Engineer: The target is a replicator initiation protein, with this sequence: MTVIFKEIEAFNKGHRDSIFILKSSLNKIKRGHSMLEVGTLGVLVVDSPQKTHEYIDMVNKHGEDYALGIILGYPPECVLSFTRATLSERKHFGNLSAGSFSFMCPEELKDYAVNYMKDRYGLESQFII

The starting nanobody is: QVQLVETGGGLVQPGGSLRLSCTASGFTFSDSTMNWVRQAPGKGLEWLSSINSSGSSTLYADSVKGRFTISRDNAKNTLYLQMNSLQPDDTAVYFCAKESRDYIHPIIEYWGQGTQVTVSS

Predicted complex (target, then binder):
């Protein structure tokens, strides 16, 4: 939804260290950064080259789905659940939004994810299935 | 061969209303989260609204909340945007957009051609 635009603002202000945006939005980044293409649609934008190396290492060990979720700072159990889910199962995942964060989350992990975002980031969440 | 076709744009006076439609083909519409976005002249893309696959949950940008209503008819593979209280700042090309579920982060993977909305006295 609006996550791309909120993410860019948060990154430019230093509130986020890593964001995932469309390639066409790169010209809106106003802060020093490194970037890496992810799939055909998106770009991972990070605040240091060291984070691109961490991402690549995670891709090599655990796959791109895992690496993207972890580097973006999403709740680990939601990342694992997404990584393990088939495409058919993923279509039943909800979306959790908190501040500039947005990610897919299965309904059974909703309370875990809401608490994680509050504890880790001090953010209140909306969940939509 | 995903296709999204927006219609219903046009010229309208300030305070007026329009209803946009988007006909979808080439994918299972009833399984997809759908979005409306717009692009004003010389500006970047602005997300407006999202609706989940069943139509039971909706979200709106603050700029359009209370004025715009997203809805869908899964039997007709059609997405709608009812726009009320239109102002000159709403002048833009409006796009229907399909969200990807391939990434844990939602991202828009397909767009329609857009339909022009012009709000002018």
């Amino acid at each position: 939804m609006t996550v791309i635009f909120k993410e860019i603002e948060a990154f430019n202000k230093g509130h986020r260290d890593s964001i995932f945006i469309l390639k066409s939005s790169l010209n809106k980044i106003k802060r020093g950064h490194s970037m890496l293409e992810v799939g055909t649609l998106g770009v991972l934008v990070v605040d240091s080259p060291q984070k691109t190396h961490e991402y690549i290492d995670m891709v090599n060990k655990h796959g791109e789905d895992y690496a993207l979720g972890i580097i973006l700072g999403y709740p680990p159990e939601c990342v694992l659940s997404f990584t393990r889910a088939t495409l058919s199962e993923r279509k039943h995942f909800g979306n959790l939004s908190a501040g500039s964060f947005s990610f897919m989350c299965p309904e059974e992990l909703k309370d875990y994810a809401v608490n994680y975002m509050k504890d880790r980031y001090g953010l209140e969440s909306q969940f939509i299935i | 061969q995903v296709q999204l076709v927006e219609t219903g744009g046009g010229l309208v006076q300030p305070g007026g209303s329009l209803r946009l439609s988007c006909t979808a083909s080439g994918f299972t519409f009833s399984d997809s989260t759908m979005n409306w976005v717009r692009q004003a002249p010389g500006k970047g893309l602005e997300w407006l609204s999202s609706i989940n696959s069943s139509g039971s949950s909706t979200l709106y940008a603050d700029s359009v909340k209370g004025r715009f209503t997203i809805s869908r008819d899964n039997a007709k593979n059609t997405l709608y945007l009812q726009m009320n209280s239109l102002q000159p700042d709403d002048t833009a090309v409006y796009f229907c957009a399909k969200e990807s579920r391939d990434y844990i982060h939602p991202i828009i993977e397909y767009w329609g051609q857009g339909t022009q909305v012009t709000v002018s006295s």

Where do they meet?

Analyst: All structures and binding effects here are model predictions, with nothing measured. Numbering is sequential along each chain, without an antibody scheme. The binder's CDR3 lies across a largely hydrophobic surface formed by target F20, L22, L68, Y74, V79, F82 and M104, with the target's acidic E7 alongside. CDR1 reaches target K91, CDR2 meets target I128 and I129, and the framework rests against target F5 and L22.

Engineer: In the first round, does S100->L with D102->G weaken binding?

Analyst: Yes, it is predicted to. In CDR3, S100 has no lasting contact, and D102 only grazes target D65, F82 and R90. The variant cannot be placed reliably, so contacts don't explain the loss.

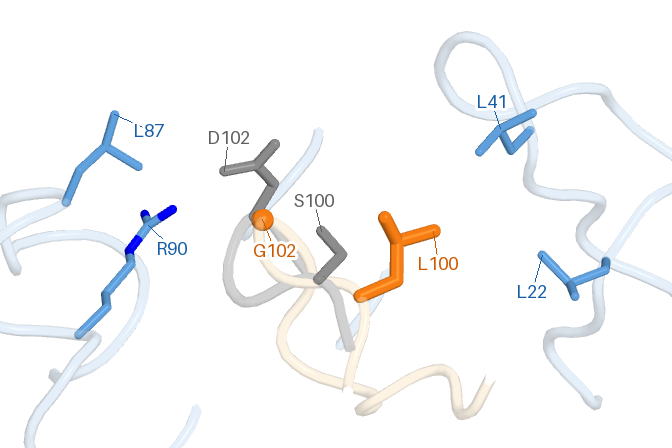
Binder D102->G and S100->L near target L22, L41, L87 and R90, with old side chains gray, new ones orange and target residues blue. Only one of the repeated predictions is pictured each time, with dashes for its possible hydrogen bonds; the description keeps to bonds found in a majority of the models.

Engineer: Does P106->A give stronger binding than the starting design has?

Analyst: No, predicted binding weakens. This CDR3 proline rests against target S102, while the alanine's placement is uncertain. Proline restricts the backbone, so it may hold the loop in a useful shape.

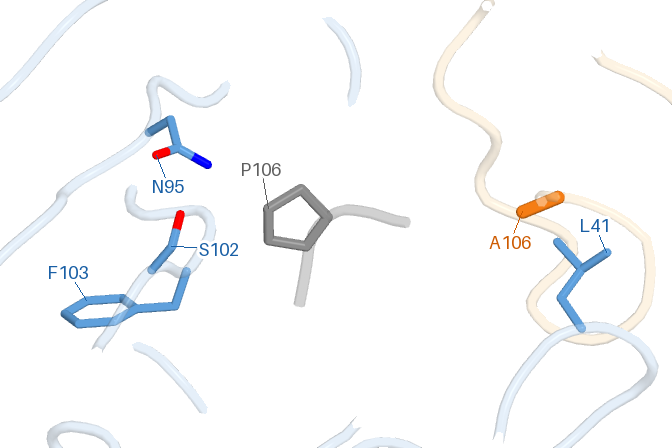
Binder P106->A, overlaid on the earlier pose, with target L41, N95, S102 and F103.

Engineer: Would T33->F with H105->D be a gain or a loss?

Analyst: A predicted loss, with no dependable pose. T33 in CDR1 has no stable contact, but H105 in CDR3 sits among target E7, F20, L72 and Y74, hydrogen bonding to E7 and the F20 backbone. Aspartate might be repelled by E7, though either substitution could be responsible.

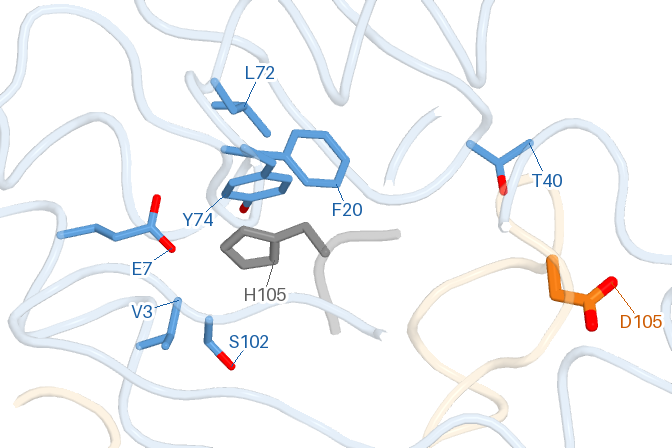
Binder H105->D, overlaid on the earlier pose, with target E7, F20, L72 and Y74.

Engineer: Rate N52->D with D102->S as positive, negative or null for affinity.

Analyst: Negative, the prediction says. N52 in CDR2 hydrogen bonds to the backbone of target I129. Aspartate lacks the amide's hydrogen bond donor, which may matter, but the new pose is unresolved and binder position 102 also loses its charge.

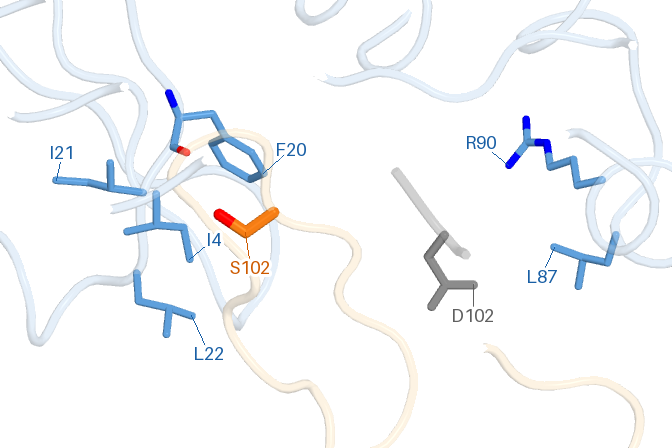
Binder D102->S, overlaid on the earlier pose, with target F20, L22, L87 and R90.

Engineer: Describe the change in predicted affinity from D31->W with E99->Q.

Analyst: It falls. D31 in CDR1 forms a salt bridge with target K91, and E99 in CDR3 brushes target N95. The variant has no clear placement. Losing the charge pair is a plausible cause, though the substitutions aren't separated.

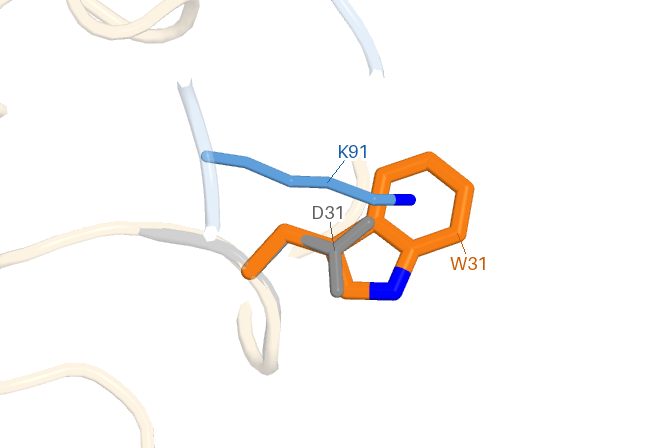
Binder D31->W, overlaid on the earlier pose, with target K91.

Engineer: Assume S53->W and H105->K are introduced. Is binding predicted to drop?

Analyst: No, it's predicted to rise sharply, and this becomes the best design so far. In CDR2, S53 has no steady partner, whereas tryptophan lies against target H92. K105 keeps histidine's contacts with target F20 and Y74, including the backbone hydrogen bond, and forms a salt bridge with target E7. Lysine's long carbon chain and charged tip seem suited to aromatics beside an acid, though either substitution may supply the gain.

Nearby, binder R101 trades a hydrogen bond to the target R90 backbone for one to target N95, binder Y103 reaches target G39, and binder P106 shifts from target S102 to M104.

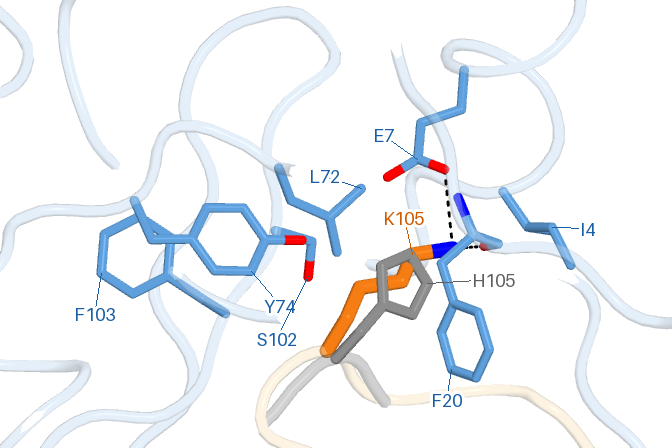
Binder H105->K with target E7, F20, L72 and Y74.

Engineer: With W53 and K105 carried forward, does S50->M with I104->Y weaken binding?

Analyst: Yes, greatly, in the prediction. S50 in CDR2 only skims target M1 and I128. I104 in CDR3 nestles against target Y74, V79 and F82, with a backbone hydrogen bond to target M104. Tyrosine may be too bulky there, but no trustworthy pose shows it.

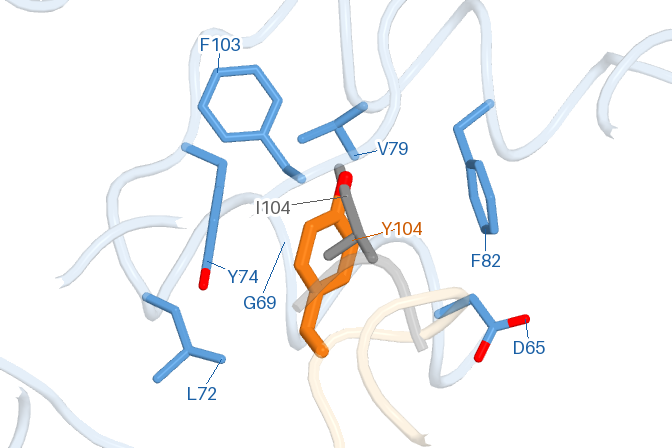
Binder I104->Y with target G69, Y74, V79 and F82.

Engineer: Does R101->D with I104->Y bind more strongly than the best design so far?

Analyst: No, modelled binding weakens greatly and the pose is uncertain. R101 in CDR3 hydrogen bonds to target N95 and the F93 backbone, and leans on target M104. Aspartate is shorter and oppositely charged, so it probably cannot do the same, and the tyrosine remains suspect too.

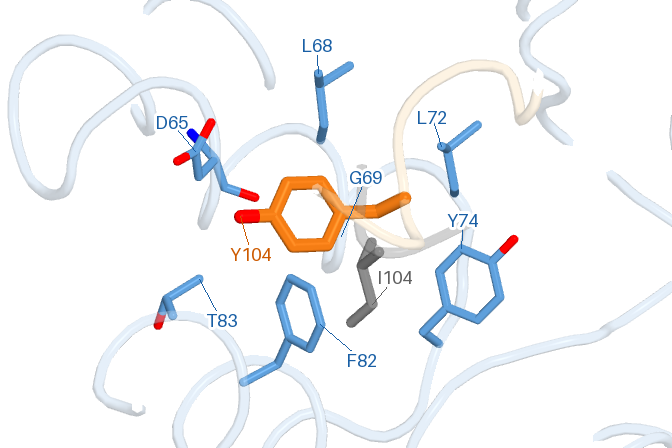
Binder I104->Y with target D65, L68, Y74 and F82.

Engineer: Would W53->D with K105->S be a gain or a loss?

Analyst: A computed loss. D53 gives up the contact with target H92 and only grazes target K91. S105 still touches target F20 and Y74 and hydrogen bonds to Y74, but loses the E7 salt bridge and the F20 backbone bond. Binder P106 slips from target M104 back to S102. The shorter side chains apparently lack the reach.

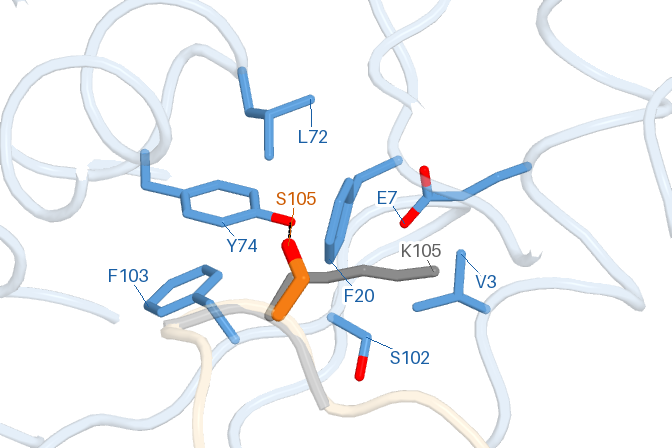
Binder K105->S with target E7, F20 and Y74.

Engineer: Rate S100->N as positive, negative or null.

Analyst: Most likely null for predicted affinity, so S100 stays. Asparagine adds a contact with target L41, but binder W47 loses target M1 and T2, and binder Y103 loses target G39. These changes may cancel.

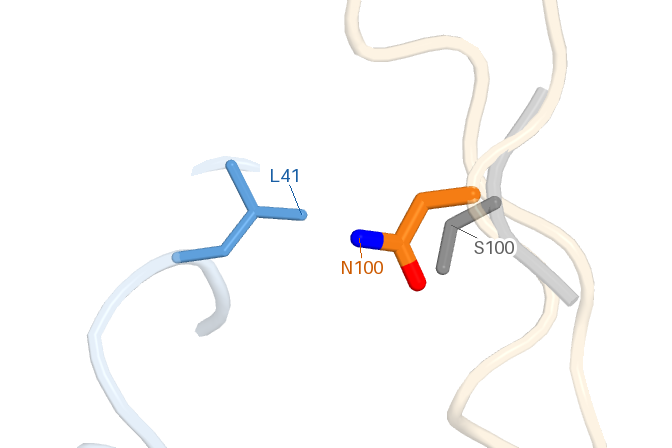
Binder S100->N with target L41.

Engineer: How does predicted affinity change with L59->F and I104->R?

Analyst: It falls steeply. L59 in CDR2 lies against target Q126 and I128, and neither new residue can be located with confidence. Arginine would bring a charge into the hydrophobic pocket around binder position 104, a likely cost, though the phenylalanine may contribute.

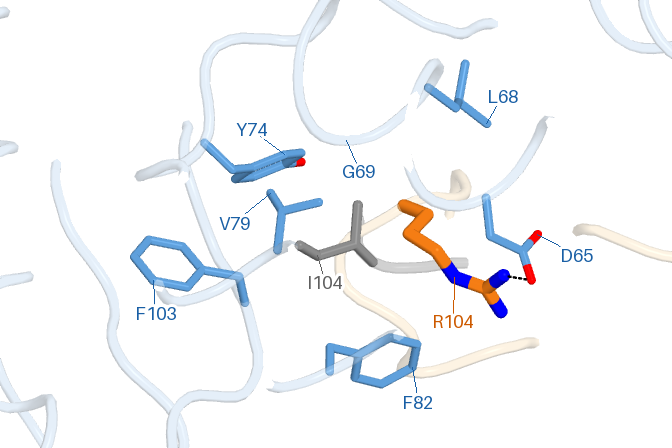
Binder I104->R with target L68, Y74, V79 and F82.

Engineer: Assume R101->A is introduced alone. Is binding predicted to drop?

Analyst: Yes, it's predicted to drop. Alanine loses the hydrogen bonds to target F93 and N95 and scarcely reaches target F82 and M104. This isolates the arginine, whose length and hydrogen bond donors both appear useful.

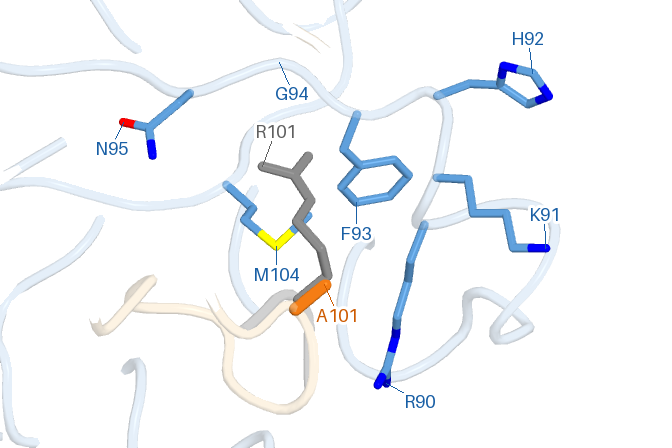
Binder R101->A with target F93, N95 and M104.

Engineer: Does L59->I with D102->F weaken binding?

Analyst: Yes, the predicted loss is large, and no reliable pose emerges. Isoleucine's branching could alter the fit against target Q126 and I128, while phenylalanine replaces a lightly engaged acid with a large hydrophobic ring. Contacts can't tell us which matters.

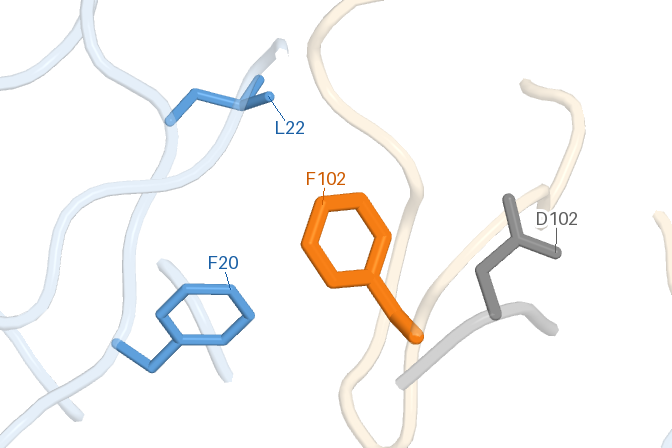
Binder D102->F, overlaid on the earlier pose, with target F20 and L22.

Engineer: Does D102->E with E109->D bring stronger binding than the best design so far?

Analyst: Yes, stronger binding is predicted, and both CDR3 substitutions are kept. Before and after, binder position 102 only brushes target D65, F82 and R90, and position 109 only brushes target L41. Both stay acidic while changing length, and the contacts don't explain the gain.

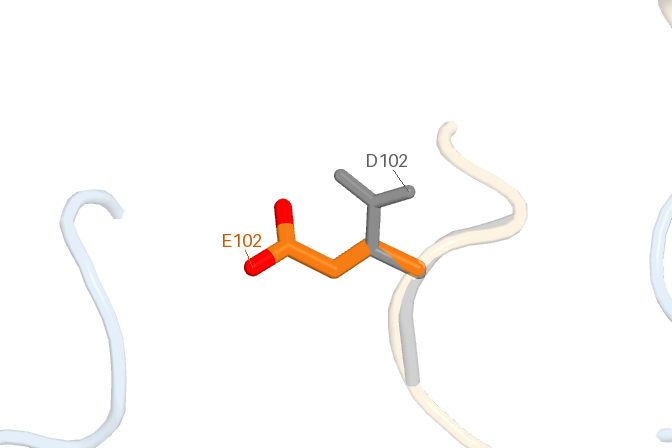
Binder D102->E, with no target residue close enough to be drawn.

Engineer: From there, would E102->G with K105->P be a gain or a loss?

Analyst: A large predicted loss, with the binder's placement unclear. Proline cannot reproduce lysine's salt bridge to target E7. Glycine loosens a backbone and proline constrains it, so the pair may also reshape CDR3.

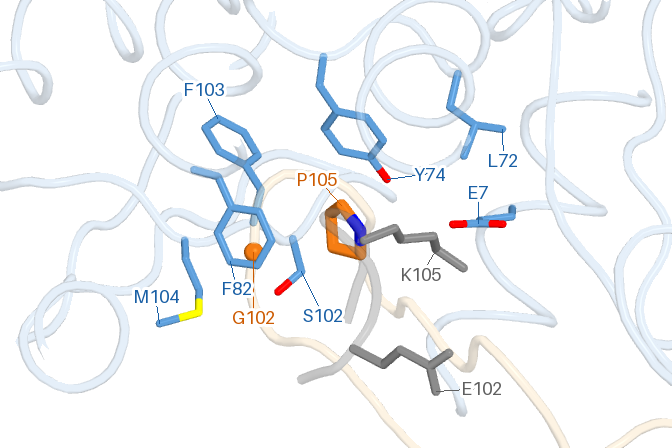
Binder K105->P and E102->G with target E7, L72, Y74 and F82.

Engineer: Rate S57->M with I108->L as positive, negative or null.

Analyst: Strongly negative, as modelled. S57 in CDR2 touches target I129 and hydrogen bonds to its backbone. Methionine rests on target I128 instead, and binder L59 loses target Q126. In CDR3, either residue at 108 only skims target L22. The visible changes point toward position 57 without isolating it.

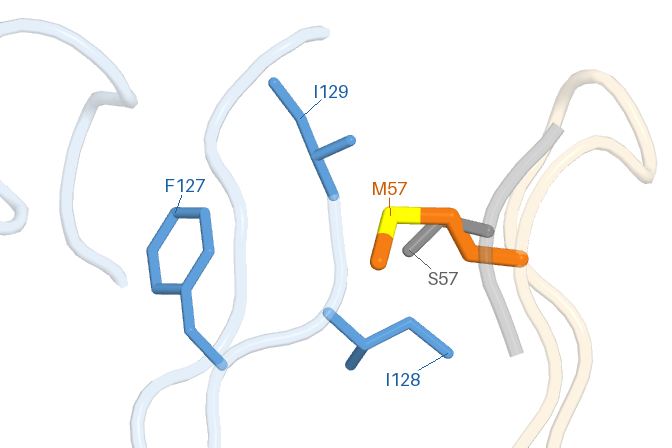
Binder S57->M with target F127, I128 and I129.

Engineer: Describe the change in predicted affinity from N52->Y with I104->M.

Analyst: It falls a long way, and the new contacts are uncertain. Tyrosine may not fit where N52 meets target I128 and I129, and flexible methionine may suit target Y74, V79 and F82 less well than compact, branched isoleucine.

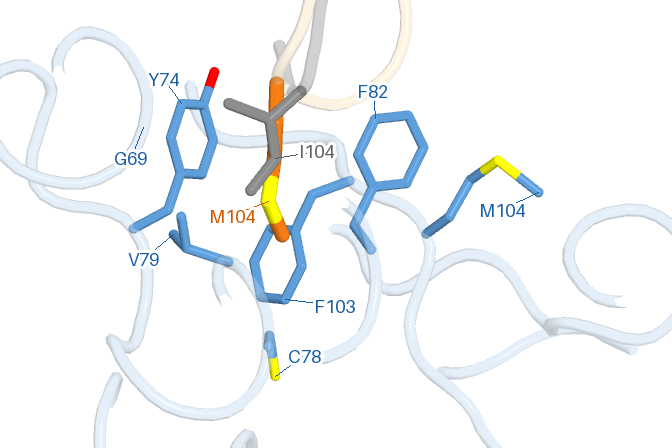
Binder I104->M with target Y74, C78, V79 and F82.

Engineer: Assume T33->F is introduced alone. Is binding predicted to drop?

Analyst: No, it's predicted to rise, and F33 is kept. Threonine hardly reaches target N95, whereas the larger ring settles against it. That suggests H105->D drove the earlier paired loss, although the surrounding design has since changed.

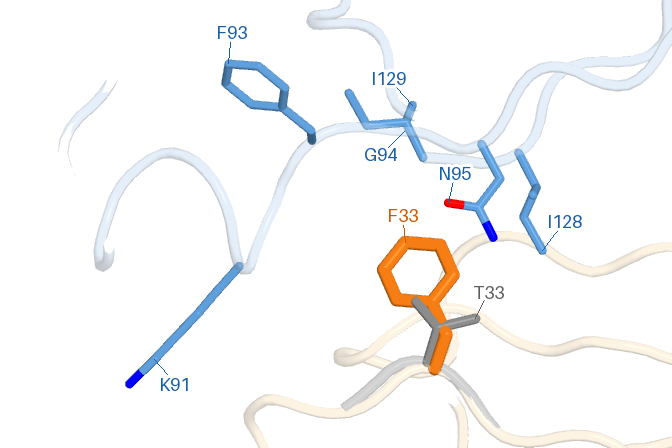
Binder T33->F with target F93, G94, N95 and I128.

Engineer: Which design is best overall?

Analyst: The one carrying T33->F, S53->W, D102->E, H105->K and E109->D. It is predicted to bind far better than the start, with a confidently modelled interface.

Its sequence is: QVQLVETGGGLVQPGGSLRLSCTASGFTFSDSFMNWVRQAPGKGLEWLSSINWSGSSTLYADSVKGRFTISRDNAKNTLYLQMNSLQPDDTAVYFCAKESREYIKPIIDYWGQGTQVTVSS

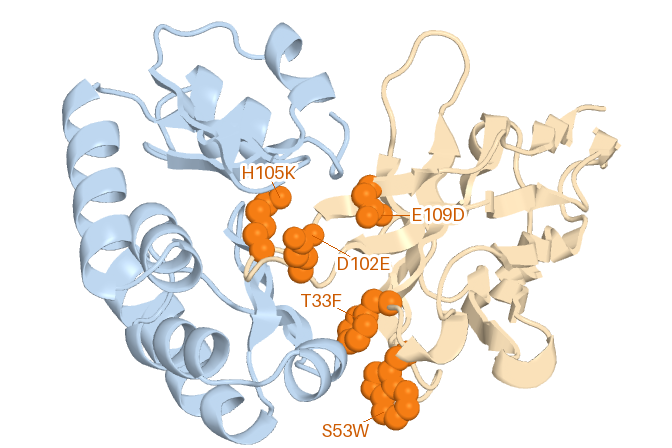
The whole final complex, with the target pale blue, the binder pale orange and side chains that differ from the start as orange spheres.

Engineer: What does this target want from a binder?

Analyst: The predictions favor a CDR3 that covers the hydrophobic surface and anchors itself with polar contacts. Binder I104 fits against target Y74, V79 and F82, while binder Y103 and I107 cover target F20. Lysine at 105 pairs with target E7, arginine at 101 hydrogen bonds to target F93 and N95, and proline at 106 probably holds the loop's shape.

Around that core, they favor aromatics at binder 33 and 53, against target N95 and H92, an acid at 31 facing target K91, and small polar residues at 52 and 57 beside target I129. Binder E102 and D109 are favored as a pair, for unclear reasons.

They disfavor trimming R101 or P106 to alanine. On the less direct evidence of paired substitutions, they also disfavor tyrosine, arginine or methionine at 104, aspartate, serine or proline at 105, and removing the acid at 31 or 102.